# Designing a minibinder for LSm3

The target is the U6 snRNA-associated Sm-like protein LSm3.

Target sequence: MAELRTIQLPIDLIKLALDEPVLVKLRGNRILKGKLHAYDEHLNMILGNVTESITSVSEDSSLTETKRNVDMLFVRGDGVILVSPSVAP

Starting binder: DYEFDEDLAELLIEIMKENGVKEGVVSIRYDEDESLEEVLEEMKEFLELLKENAPKHGLILEFIKIIEYKDEEGKTYYYDLIFELEEEEEEQ

Predicted complex (target, then binder):
Amino acid sequence: MAELRTIQLPIDLIKLALDEPVLVKLRGNRILKGKLHAYDEHLNMILGNVTESITSVSEDSSLTETKRNVDMLFVRGDGVILVSPSVAP
Amino acid sequence: DYEFDEDLAELLIEIMKENGVKEGVVSIRYDEDESLEEVLEEMKEFLELLKENAPKHGLILEFIKIIEYKDEEGKTYYYDLIFELEEEEEEQ
């Protein structure tokens, strides 16, 4: 049986994902996938090799997804909803 | 509430240098109950901390631009400050 790989990390356990690929969900339907270089107790984060996805729904009900690549990104922690390891089997 | 400090600015510069990355982005969320002026002041303060720390690693920070991200209703939710690091020239 295949198991889903996306697991929310409690704040106390984020250190286990240091230097590992993570998925970070931000407010505003902004999803980041990248390497976790650093974080602090407020969830401010420094991410590298980031792929950013932003999904929105327009007034005509169409879904719009914008993807961008960012080499190094600092994110203020007050927008972070969840952090998940992004590890392939 | 959170405020930027020198340790985070120094850490960002250090990590960028260690990884050979020259372009960075600082992303700050705009809260509806905060004024735009307050958000821009936070970005300015962090940018100044980055500018102060870059020379400690032989680098000079150059500001590139600020990008707005808006939700479906056209309200701005994020500001991304884009900057670059350049090597200092040792002349004289």

Every structure and binding outcome here comes from computation, not from experiment.

## 1. L11Y, Y69E, Y78E

Binder L11 rests on target A38 and I46, binder Y69 on target I54 and R68, and binder Y78 on target R27 and R30. What happens with a larger ring and two new acids?

Prediction: The mutant scores below the parent sequence and is dropped. The glutamates form salt bridges with target R68 and R30, but Y11 only grazes its partners and binder D80 loses its bridge to R30. Charge pairing apparently cannot offset the lost contacts.

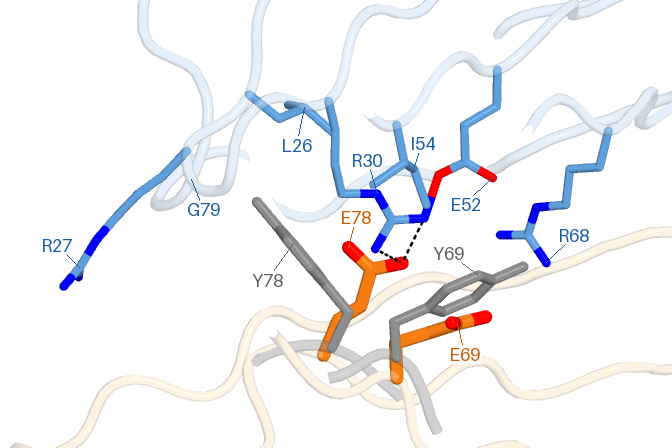
Y78E and Y69E near target R30 and R68, with old side chains gray, new ones orange and target residues blue. These views use one predicted model apiece and draw its polar contacts as dashes; a bond that most other predictions lack is treated as absent in the text.

## 2. R29K, D80A

Binder R29 lies against the like-charged target R27, while binder D80 pairs with target R30. Can these strand positions take lysine and alanine?

Prediction: The pair is severely damaging, and no reliable binding pose emerges. Removing the salt bridge may contribute, though neither substitution is tested alone.

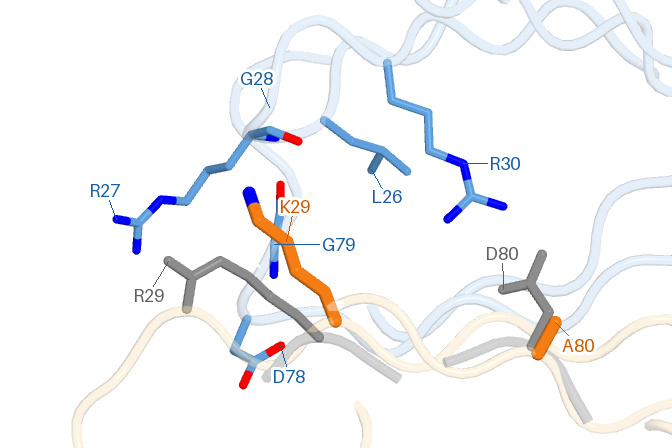
R29K and D80A, laid onto the parent's pose, near target R27 and R30.

## 3. D1E, V21P

In the binder's loops, D1 pairs with target R76, and V21 touches target D71 and M72. What do a longer acid and a proline bring?

Prediction: This mutant scores below the parent. P21 keeps both contacts, but E1 gives up the salt bridge. That loss or a stiffer loop could be responsible.

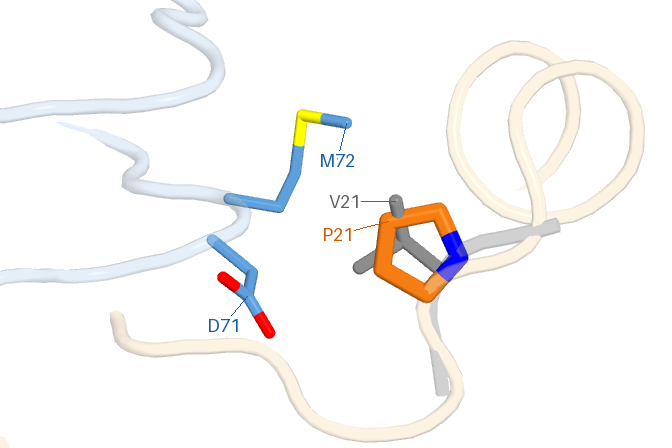
V21P beside target D71 and M72.

## 4. Y2H, E23S

Binder Y2 touches target H42, and binder E23 sits near another acid, target D71. Does it matter if the ring shrinks and the charge goes?

Prediction: The substitutions are tolerated without gain, so the parent stays. H2 hydrogen-bonds to target R76, while S23 makes little contact. The repulsion at position 23 seems minor.

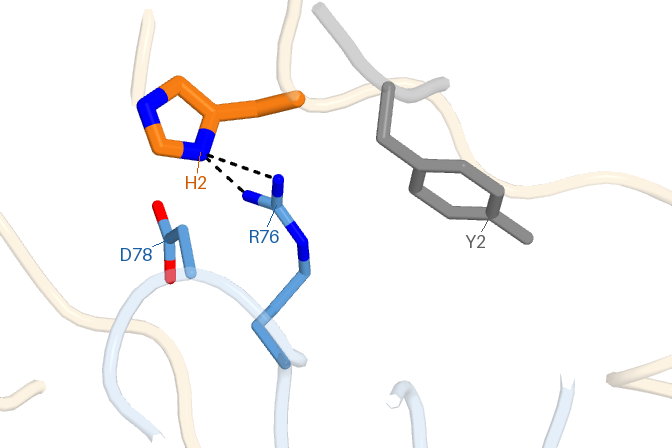
Y2H near target R76, with the old binder laid onto the new pose.

## 5. L11F, M16L, E34G

On the binder's first helix, L11 meets target A38 and I46, and M16 meets target M72. Binder loop residue E34 has no steady partner. How does this trio fare?

Prediction: It scores far below the parent, with no dependable pose. Phenylalanine may crowd the helix face, but the other substitutions could share the blame.

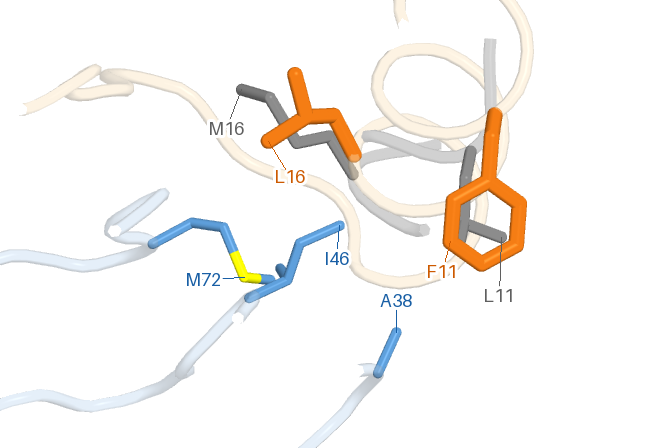
L11F and M16L near target A38, I46 and M72.

## 6. L8N, M16W, F46Y

From the binder's helices, L8 touches target N44 and F74, M16 touches target M72, and F46 touches target F74. Does this patch suit more polarity and bulk?

Prediction: The combination is strongly damaging, and the binder's placement becomes uncertain. Disturbed hydrophobic packing is a plausible cause.

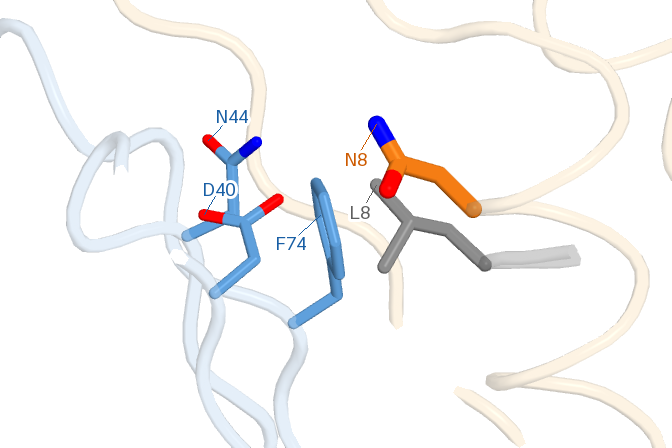
L8N near target D40, N44 and F74.

## 7. F4V, V25I

Binder F4 covers target F74 and R76. Binder V25, in the first strand, touches target V70 and L73 and pairs its backbone with M72 and F74. What if one shrinks and the other grows?

Prediction: The mutant scores level with the parent, which is retained. I25 preserves the strand contacts while V4 loses touch, suggesting that the ring is dispensable.

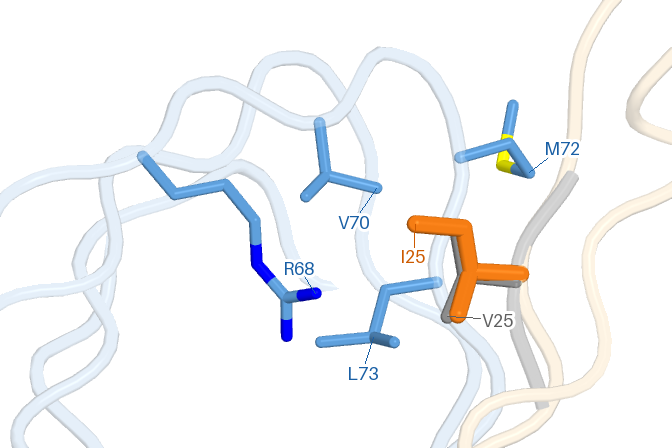
V25I beside target V70, M72 and L73.

## 8. L8Q, I67E

Binder L8 lies against target N44 and F74, whereas I67, in the binder's second strand, has no lasting contact. What comes of making both polar?

Prediction: The pair is advantageous, and this mutant becomes the parent sequence. Q8 still touches target F74 and hydrogen-bonds to target D40, while E67 forms a salt bridge with target R68. Either polar match could explain the gain.

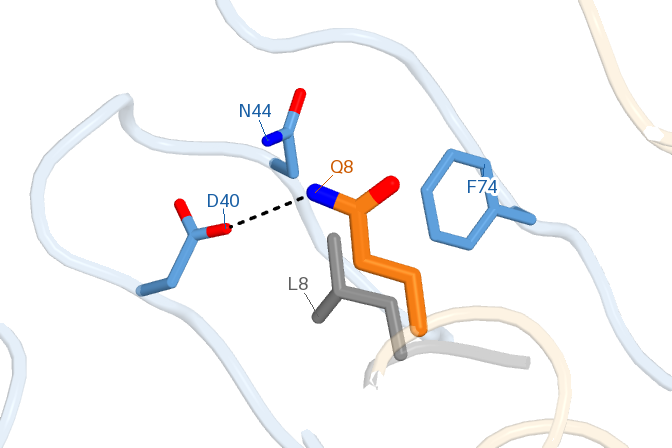
L8Q among target D40, N44 and F74.

## 9. E23Q, Y78H

Binder E23 neighbors target D71. Binder Y78 nestles against target L26, R27 and R30, hydrogen-bonding to the R27 backbone. How do an amide and a smaller ring compare?

Prediction: They score about the same and are not kept. Q23 makes little contact, and H78 touches only target R30, which may be enough for a ring here.

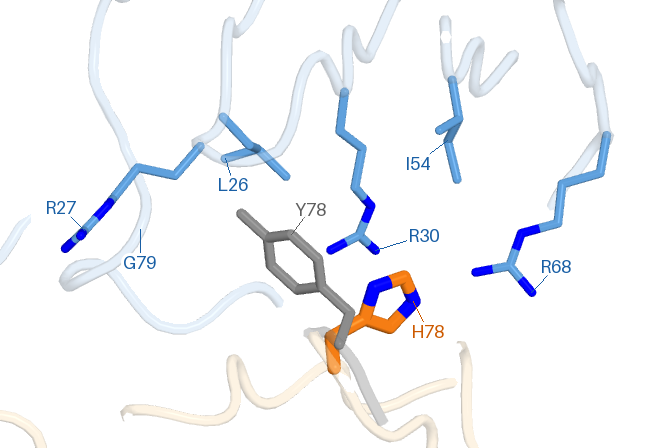
Y78H near target L26, R27 and R30.

## 10. L36A, G74T, T76D

Binder L36 in the second helix, G74 in a loop and T76 in the third strand all lack steady target contacts. Does replacing them matter?

Prediction: The mutant scores above the parent and replaces it. D76 lies against target R27 and G28 and hydrogen-bonds to the G28 backbone, as binder Y69 now does too. T74 only brushes this target loop, and A36 stays clear. A closer fit to the loop probably helps, though no substitution is isolated.

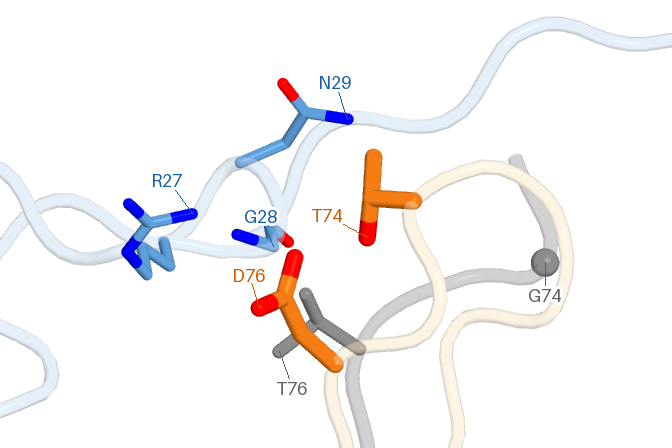
T76D and G74T beside target R27, G28 and N29.

## 11. I28N, E67D

Binder I28 leans on target R76, and binder E67 pairs with target R68. What follows from an amide and a shorter acid?

Prediction: The pair is tolerated, and the parent stands. N28 still touches R76, but D67 loses the salt bridge, so that bridge appears inessential.

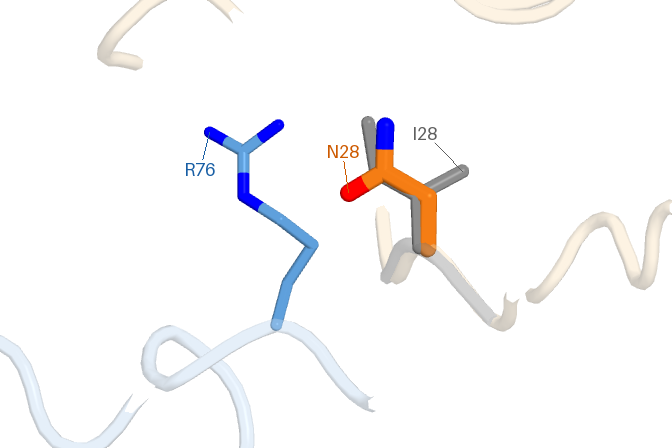
I28N beside target R76.

## 12. L11F, I28P, E67D

Binder L11, I28 and E67 contact target I46, R76 and R68, respectively. What if the shorter acid comes with phenylalanine and proline?

Prediction: This mutant scores far below the parent. F11 scarcely reaches I46, D67 has no partner, and binder S27 loses its backbone bond to R76. Since E67D is tolerated in mutant 11, suspicion falls on a poorly fitting ring or on proline distorting the strand.

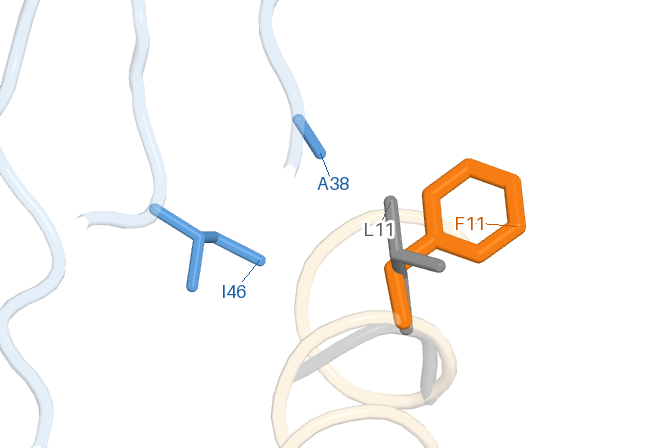
L11F near target A38 and I46.

## 13. E23L, D71N, Y78D

Binder E23 sits near target D71, the binder's own D71 touches target G28, and binder Y78 engages target R27 and R30. What does redistributing the charges do?

Prediction: The set is damaging. N71 hydrogen-bonds to G28, D78 pairs with R30, and L23 makes little contact. However, the hydrogen bonds from binder Y78 and Y69 to the target loop disappear. As in mutant 1, an acid seems a poor replacement for the ring.

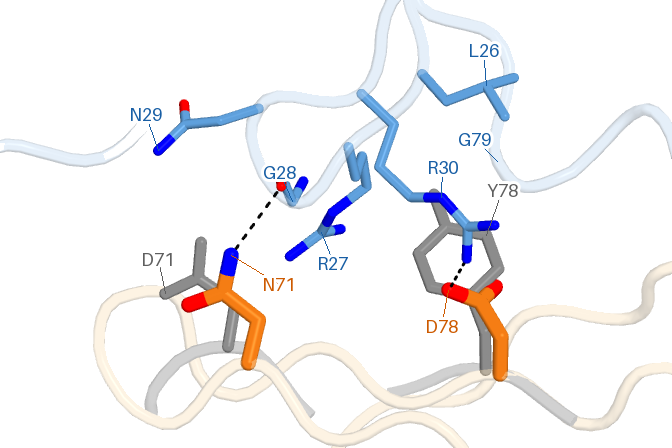
Y78D and D71N near target R27, G28 and R30.

## 14. Y2W, I28N, E67Y

Binder Y2 now hydrogen-bonds to target N44 and, through its backbone, to target R76. Binder I28 touches R76, and binder E67 pairs with target R68. How do two large aromatics and an amide fare?

Prediction: They score below the parent. W2 only skims R76, N28 keeps its contact, and Y67 finds no partner. Binder Y69 and D76 also lose contacts around the target loop. With I28N tolerated earlier, the aromatics are the likelier cause.

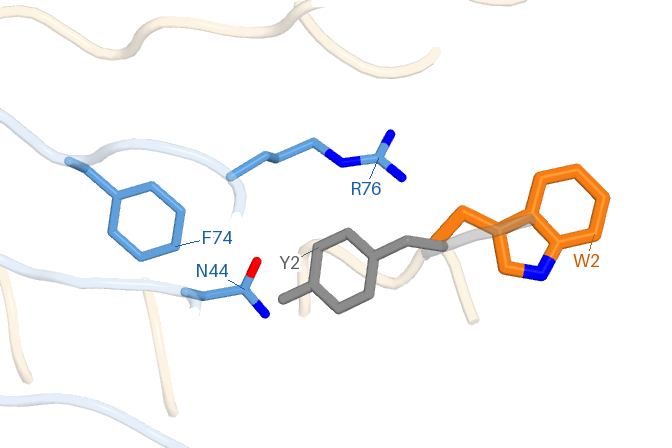
Y2W near target N44, F74 and R76.

## 15. Y2A, E73Y

Binder Y2 contacts target N44 and R76, while binder loop residue E73 just reaches target V57. What if one loses a ring and the other gains one?

Prediction: The exchange is tolerated but not adopted. A2 keeps the backbone bond to R76, and Y73 settles on V57. Either the original ring matters little or the new one compensates.

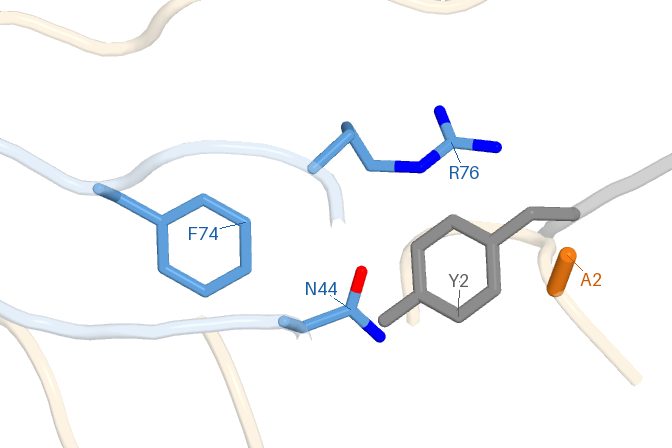
Y2A near target N44 and R76.

## 16. L12T, S27W

Binder L12 presses on target I46 and F74, and binder S27 pairs its backbone with target F74 and R76. What do threonine and tryptophan do here?

Prediction: Together they are highly damaging. W27 keeps the backbone bonds and adds contacts with target L26, R30, V75 and G79, but T12 hardly meets its partners, and several polar contacts elsewhere vanish. Lost helix packing or crowding by tryptophan may outweigh the additions.

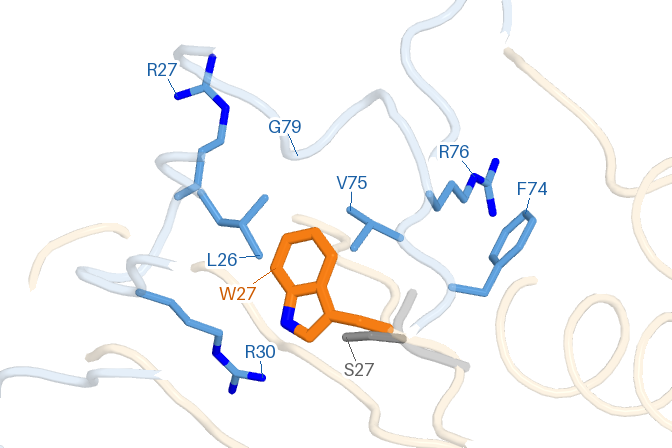
S27W among target L26, R30, V75 and G79.

## What LSm3 wants from a binder

The best design carries L8Q, L36A, I67E, G74T and T76D. It scores far above the start, with a confidently predicted interface.

Final sequence: DYEFDEDQAELLIEIMKENGVKEGVVSIRYDEDESAEEVLEEMKEFLELLKENAPKHGLILEFIKIEEYKDEETKDYYYDLIFELEEEEEEQ

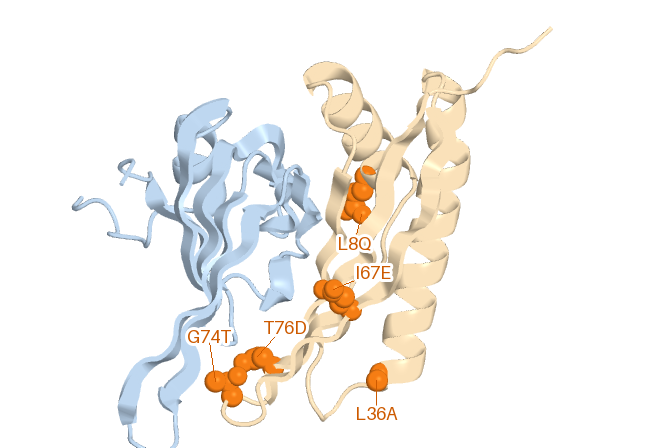
The final complex, with the target pale blue, the binder pale orange and substituted side chains as orange spheres.

The predictions favor a binder strand whose residues 25 and 27 pair backbones with target M72, F74 and R76. Beside it, binder L11, L12, I15 and M16 supply nonaromatic hydrophobic side chains to target I46, M72 and F74. Glutamine suits the edge at binder position 8, although its hydrogen bond to target D40 is absent from the final model.

Around target R27 to R30, the models favor rings at binder positions 69 and 78 and acids at 76 and 80. Binder positions 2, 4 and 23 look more forgiving.

Because substitutions always come in groups, the cautions remain inferences. The predictions disfavor binders with aromatics at 11, acids at 78, proline at 28, or threonine at 12 combined with tryptophan at 27.